# A nanobody against a bacterial ACT domain-containing protein

The binder covers a surface made mostly of β-strands and a few loop residues, where aromatic and aliphatic side chains lie among charged ones. This surface belongs to a bacterial ACT domain-containing protein, and the binder is a 115-residue nanobody (VHH). All structures and binding changes described here are computed predictions, not experimental observations.

Target sequence: MIAHHLSIFAENKPGRLDHITEMLSEARINIRAIKISDLGEFGVIKTLVDDPDRAYQTLKEAHVSVSKKAIVAVIVDDTPGGLHTALKILTQQDINVEDSYGFVMNNQGILVIEVENVASVNELLKSSGLRLLSKEEIYAL

Starting nanobody: QLQLVESGGGLVQAGGSMRLSCAASRNIEDFLVGWHRQAPGKQRELVAKILIDKTYYADSVKGRFTISRDNTKNTVYLQMNSLKVEDTAVYYCAALHVNTKKEYWGQGTQVTVSS

Here is the predicted structure of the unmutated complex.
């Protein structure tokens, strides 16, 4: 079905990331990627994990502010210009990317994007020639 | 593009209660939503804000006001108890998108607390 990553909201204080990652570690959840953003008194931690439903439940039960966000993962060439080529297609398709991050795994560049309507974005990106990861592939990285 | 519409304001006697609502035109899960107020002749001040289930309150309202949200209705509430004359102000709903940092404001609703 639709792939997800987590948005975790926490007060900006020392040790917050350590605490979050400890809880995920104790639940045997693998973190594939992490992104941190500052909002003043609060911060946003985006994390791509191998089991987002279980990670969500674990954090929720510990009273951590968390949401699951629908994502698309695009394979980009891990060569100069590979990311630019993918981003150019997103711009040409007028896709509103609410958040994104990228990383390299197994000699593949992977661009994760957060969008409002994943189903329509998936269809549009496939028709534009971009190669997407399935839900199962995203979680098995 | 987010529209915010405040409601629930009006006239209330000191010691009374009132609940304000901020209806959003779309899902607000990714927004830091807050209530601000501006009394006559004063600068606008933060009253309360909520991000998912984390809340923050100005010292002047702590213990008397409660912010909450209902994602199924795309609405944020401000429950105001033990109201004082100094709580008289125009109350504004504001939302900050956590990723893009774009900020959106409602038009405000008047709250008047009479002695």
């Amino acid at each position: 079905m639709i792939a997800h990553h987590l948005s975790i909201f926490a007060e900006n204080k020392p040790g917050r990331l350590d605490h979050i990652t400890e809880m995920l570690s104790e639940a045997r959840i693998n973190i594939r990627a992490i992104k941190i953003s500052d909002l003043g008194e609060f911060g946003v931690i985006k994390t791509l994990v191998d089991d987002p439903d279980r990670a969500y439940q674990t954090l929720k039960e510990a009273h951590v502010s968390v949401s699951k966000k629908a994502i698309v993962a695009v394979i980009v060439d891990d060569t100069p210009g590979g990311l630019h080529t993918a981003l150019k297609i997103l711009t040409q398709q007028d896709i509103n990317v609410e958040d994104s991050y990228g990383f390299v795994m197994n000699n593949q560049g992977i661009l994760v994007i957060e969008v409002e309507n994943v189903a329509s974005v998936n269809e549009l990106l496939k028709s534009s020639g971009l190669r997407l990861l399935s839900k199962e592939e995203i979680y098995a990285l | 593009q987010l529209q915010l519409v405040e409601s629930g304001g009006g006239l209330v006697q000191a010691g009374g209660s009132m609940r304000l609502s901020c209806a959003a035109s779309r899902n607000i899960e990714d927004f830091l939503v807050g209530w601000h107020r501006q009394a006559p002749g004063k600068q606008r001040e933060l009253v309360a804000k909520i991000l998912i289930d984390k809340t923050y309150y100005a010292d002047s309202v702590k213990g008397r006001f409660t912010i909450s949200r209902d994602n199924t209705k795309n609405t944020v509430y401000l429950q105001m108890n033990s109201l004082k004359v100094e709580d008289t102000a125009v109350y504004y709903c504001a939302a900050l998108h956590v990723n893009t940092k774009k900020e959106y404001w409602g038009q405000g609703t008047q709250v008047t607390v009479s002695s």

Residues are numbered sequentially along each chain, without an antibody numbering scheme. Each trial mutates the parent sequence, meaning the best design so far, and is compared with it.

## CDR2 and CDR3 on the strand surface

Trial 1 puts K54V and Y56H into CDR2, and predicted affinity for the target rises. The starting nanobody has no reliable placement on the target, so its contacts are unknown. In the variant, V54 rests against target E11 and F42, and H56 against target E41 and F42. A compact hydrophobic valine and a flat imidazole ring are both plausible neighbours for a phenylalanine, but their effects cannot be separated. Both mutations enter the parent sequence.

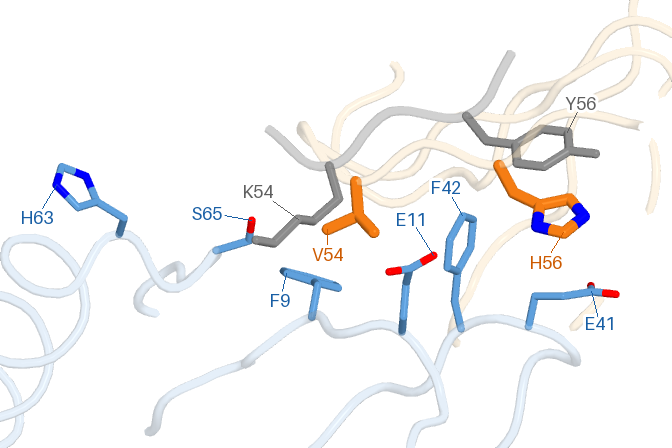
K54V and Y56H, with old side chains in gray, new ones in orange, and target residues including E11, E41 and F42 in blue. These views use one predicted model apiece and draw its polar contacts as dashes; the text goes by what most predictions agree on, which may be fewer bonds.

In trial 2, N99E in CDR3 renders the binder less sticky toward the target in the model. Binder N99 hydrogen-bonds to target K46 and E114 and lies against target E98 and D99, whereas the variant cannot be placed with confidence. Glutamate probably suffers from bringing a negative charge among these acidic residues, and it lacks the hydrogen-bond donor of the amide. The parent sequence keeps N99.

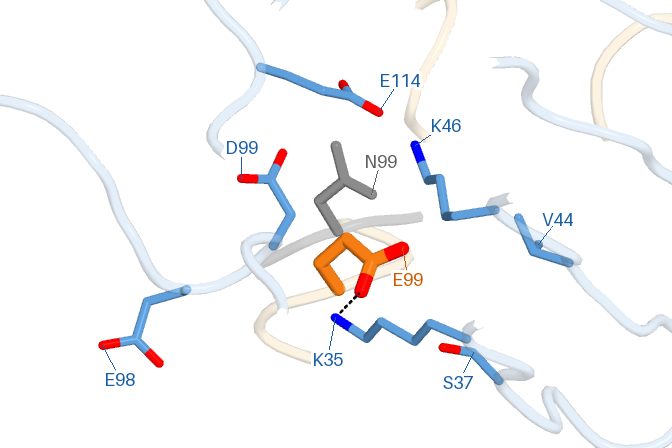
N99E with target residues including K46, E98, D99 and E114.

Predicted binding by the V98I variant of trial 3 surpasses that of the parent sequence. This CDR3 position contacts target L39 both before and after the mutation, while binder V54 gains a contact with target F9. The extra carbon of isoleucine may improve the fit to a hydrophobic patch and help CDR2 settle. V98I is carried forward.

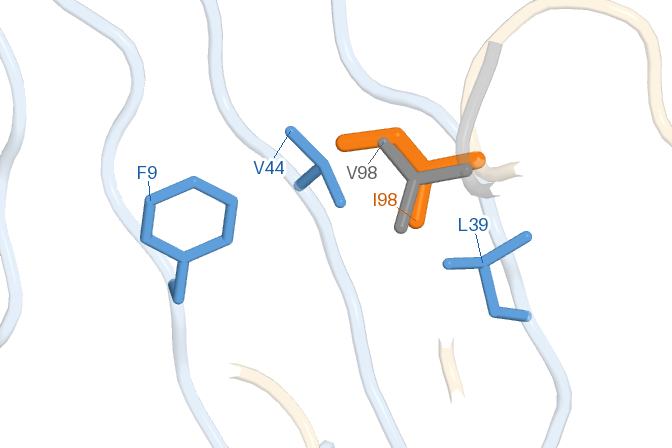
V98I with target F9, L39 and V44.

## Around target F42 and the acidic cluster

Trial 4 combines L32D in CDR1 with V54Y in CDR2, and the modelled interaction is greatly weakened. In the parent sequence, L32 touches target F42, and V54 nestles against target F9, A10, E11 and F42. The variant has no dependable pose. Aspartate may put a charge where a nonpolar contact is needed, and tyrosine may be too bulky, but neither mutation is tested alone. Both are discarded.

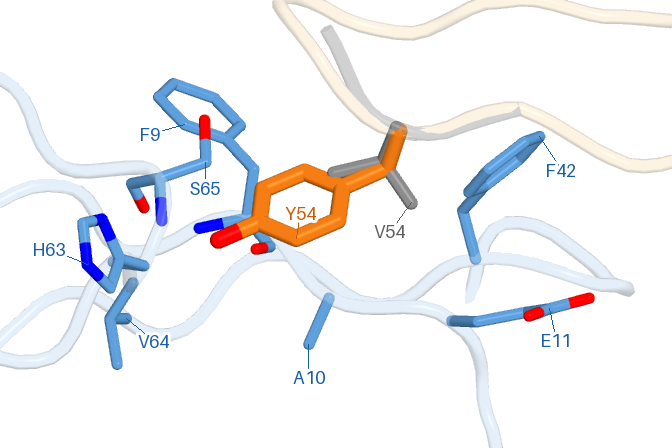
V54Y, with the variant laid onto the earlier design's pose, near target residues including F9, A10, E11 and F42.

When trial 5 puts N99W into CDR3, predicted affinity falls. Tryptophan spreads across target K35, S37, V44, K46 and D99 but gives up the hydrogen bonds to target K46 and E114. Elsewhere, binder E29 gains a salt bridge with target K69, while binder D30 comes close to the like charges of target D99 and E114. The new contacts apparently do not offset the lost bonds and likely repulsion, and N99 stays.

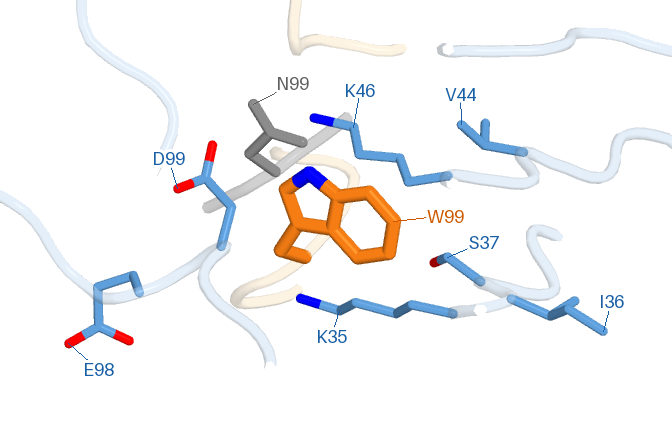
N99W with target residues including K35, S37, V44, K46 and D99.

In trial 6, V54I in CDR2 is predicted to leave the binder about as sticky as before. Isoleucine keeps the contacts of valine with target F9, A10 and F42 and loses the one with E11. The site seems to accept either β-branched hydrophobic residue, and the parent sequence retains V54.

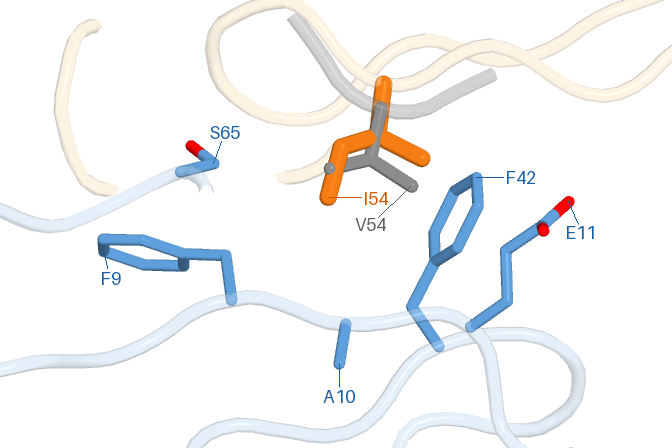
V54I with target F9, A10, E11, F42 and S65.

Computed binding by the T55V variant of trial 7 resembles that of the parent sequence. Threonine and valine at this CDR2 position both only graze target E11 and F42. The two are similar in shape, and the hydroxyl group appears to contribute little at the interface. The mutation is not adopted.

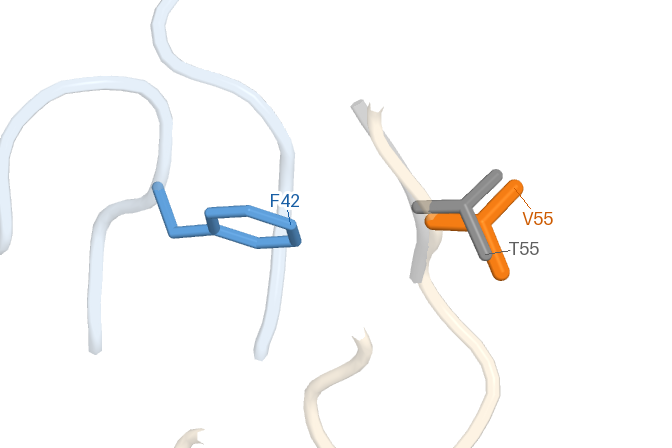
T55V with target F42.

In the H56S variant of trial 8, the predicted interaction is much weaker. The CDR2 histidine lies against target E41 and F42, and with serine the binder has no well-defined placement. Serine is probably too small to replace the packing surface of the ring. H56 remains.

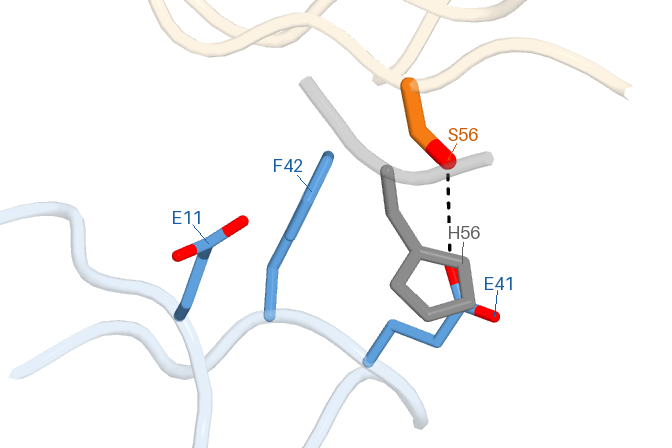
H56S with target E11, E41 and F42.

With N99H placed in CDR3 in trial 9, expected affinity falls. Histidine touches and hydrogen-bonds to target D99, but the bonds to target K46 and E114 and the contact with E98 disappear. Taken with the glutamate and tryptophan results, this suggests that the site prefers a small neutral amide, able to accept a hydrogen bond from lysine and donate one to glutamate. The binder keeps N99.

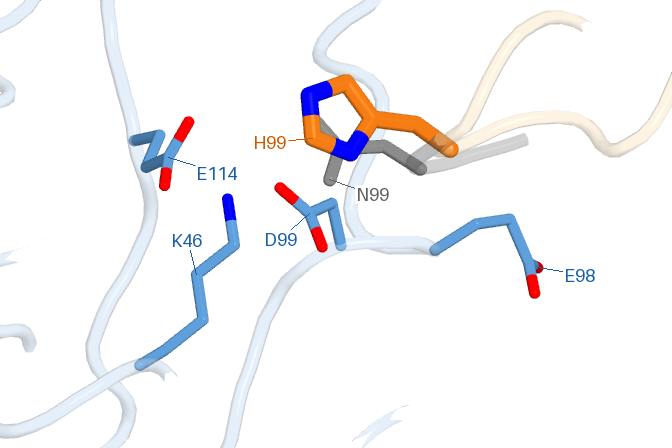
N99H with target K46, E98, D99 and E114.

## The target loops and neighbouring phenylalanines

In trial 10, K49Y and H56R together render the binder less sticky in the model. In CDR2, K49 forms a salt bridge with target E41 and contacts F42, whereas Y49 offers only a hydrogen bond to E41. Binder R56 trades the packing of histidine on target E41 and F42 for a salt bridge with target E11, and binder V54 loses target F9. Reduced packing on the two phenylalanines may outweigh the new polar contacts, although the share of each mutation is unknown. Neither is kept.

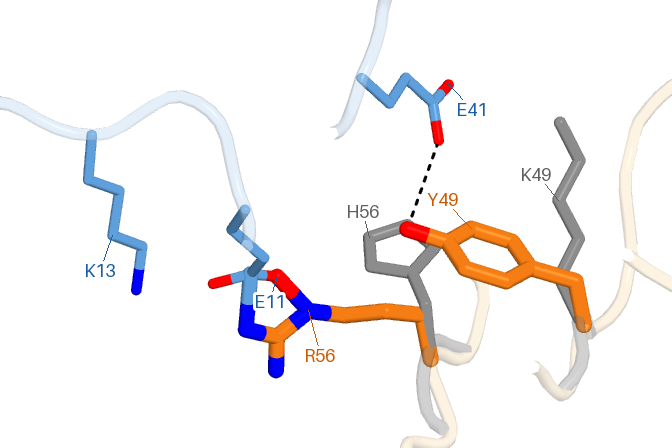
K49Y and H56R, with the old binder laid onto the new pose, near target E11, K13 and E41.

Predicted binding by the H97K variant of trial 11 trails that of the parent sequence. H97 in CDR3 only brushes target E98, and lysine finds no stable partner despite its complementary charge. Binder N99 gains a hydrogen bond to the backbone of target E98, so the contacts do not readily explain the decline. H97 is retained.

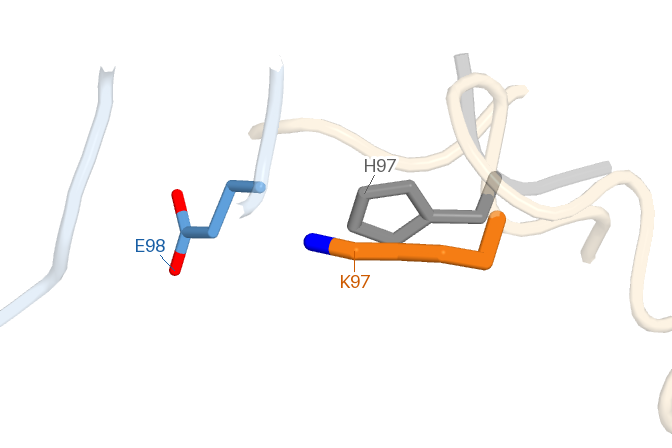
H97K with target E98.

In trial 12, the variant carries D53H and H56K in CDR2, and the computed interaction is sharply weakened. In the parent sequence, D53 hydrogen-bonds to target S65 and H56 sits against target E41 and F42. No trustworthy pose emerges for the variant. Losing the ring at position 56 would fit the H56S result, but D53H may also contribute. Both mutations are dropped.

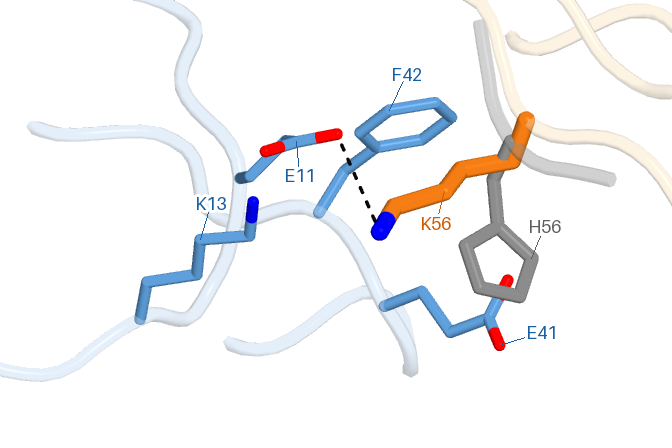
H56K with target E11, K13, E41 and F42.

When trial 13 puts I52G into CDR2, predicted affinity rises by a large margin. Isoleucine presses against target F9, while glycine makes only glancing contact with target F9 and S65. Binder D53 now packs against target S65 and exchanges its earlier hydrogen bond to that residue for a backbone one, and binder I98 gains a contact with target V44. Removing bulk, or adding backbone freedom, may let both loops seat more closely. I52G joins the parent sequence.

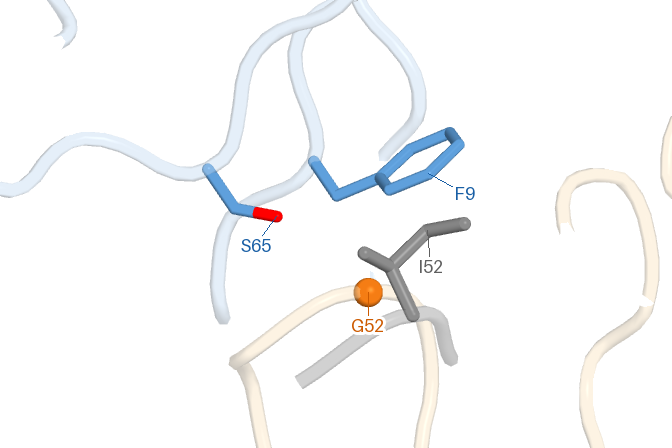
I52G with target F9 and S65.

In trial 14, L32F in CDR1 is predicted to make the binder far less sticky. Both leucine and phenylalanine contact target F42, and binder E29 gains a hydrogen bond to target S67. These contacts do not account for so large a loss, though the larger, more rigid ring may fit poorly. L32 stays.

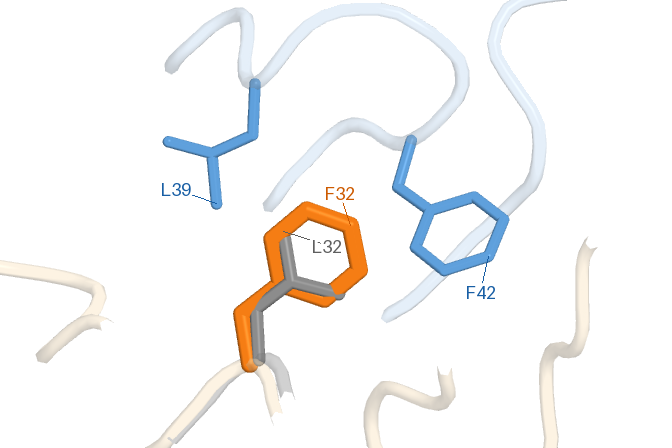
L32F with target L39 and F42.

Modelled binding by the K49T variant of trial 15 falls behind that of the parent sequence. Threonine at this CDR2 position still touches target F42 but cannot form the salt bridge with target E41. The variant carrying K49Y also lacks that bridge, which supports a role for the positive charge. K49 is retained.

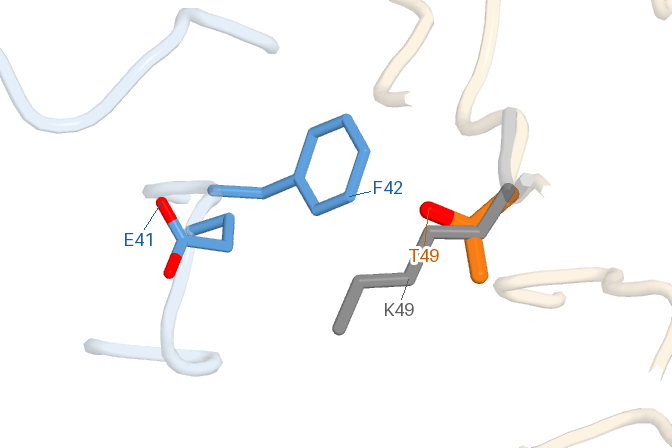
K49T with target E41 and F42.

## The interface as a whole

The best design overall is that of trial 13, which carries I52G, K54V, Y56H and V98I. It is predicted to bind far better than the starting nanobody, and its interface is modelled with confidence.

Final nanobody: QLQLVESGGGLVQAGGSMRLSCAASRNIEDFLVGWHRQAPGKQRELVAKILGDVTHYADSVKGRFTISRDNTKNTVYLQMNSLKVEDTAVYYCAALHINTKKEYWGQGTQVTVSS

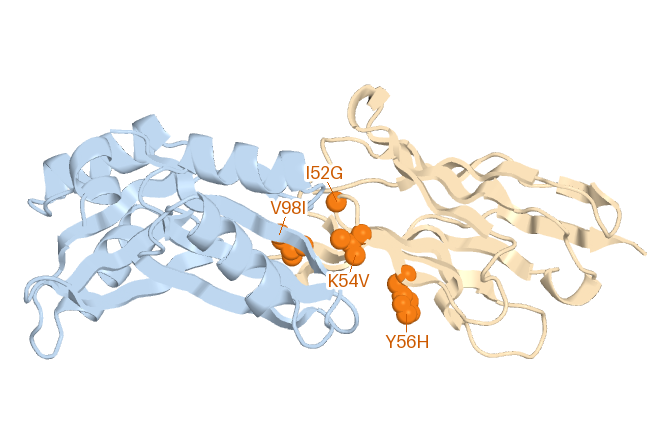
The final complex, with the target in pale blue, the binder in pale orange, and side chains that differ from the start as orange spheres.

The predictions favor a binder that covers target F9, L39, F42 and V44 with moderately sized hydrophobic side chains. That means leucine at binder position 32, valine or isoleucine at 54 and isoleucine at 98, together with a histidine ring at 56 and glycine at 52. The favored polar anchors are binder K49, paired with target E41, and binder N99, bridging target K46 and E114. Further modelled contacts join binder D30 to target K69, binder L51 to target F9 and F42, binder D53 to target S65, and binder K101 to target L39, although no trial isolates these positions.

The predictions disfavor phenylalanine at binder position 32, loss of the positive charge at 49, serine at 56, lysine at 97, and acidic or aromatic replacements at 99. Aspartate at 32, histidine at 53, tyrosine at 54 and long basic side chains at 56 are also suspect, but only on the evidence of paired mutations.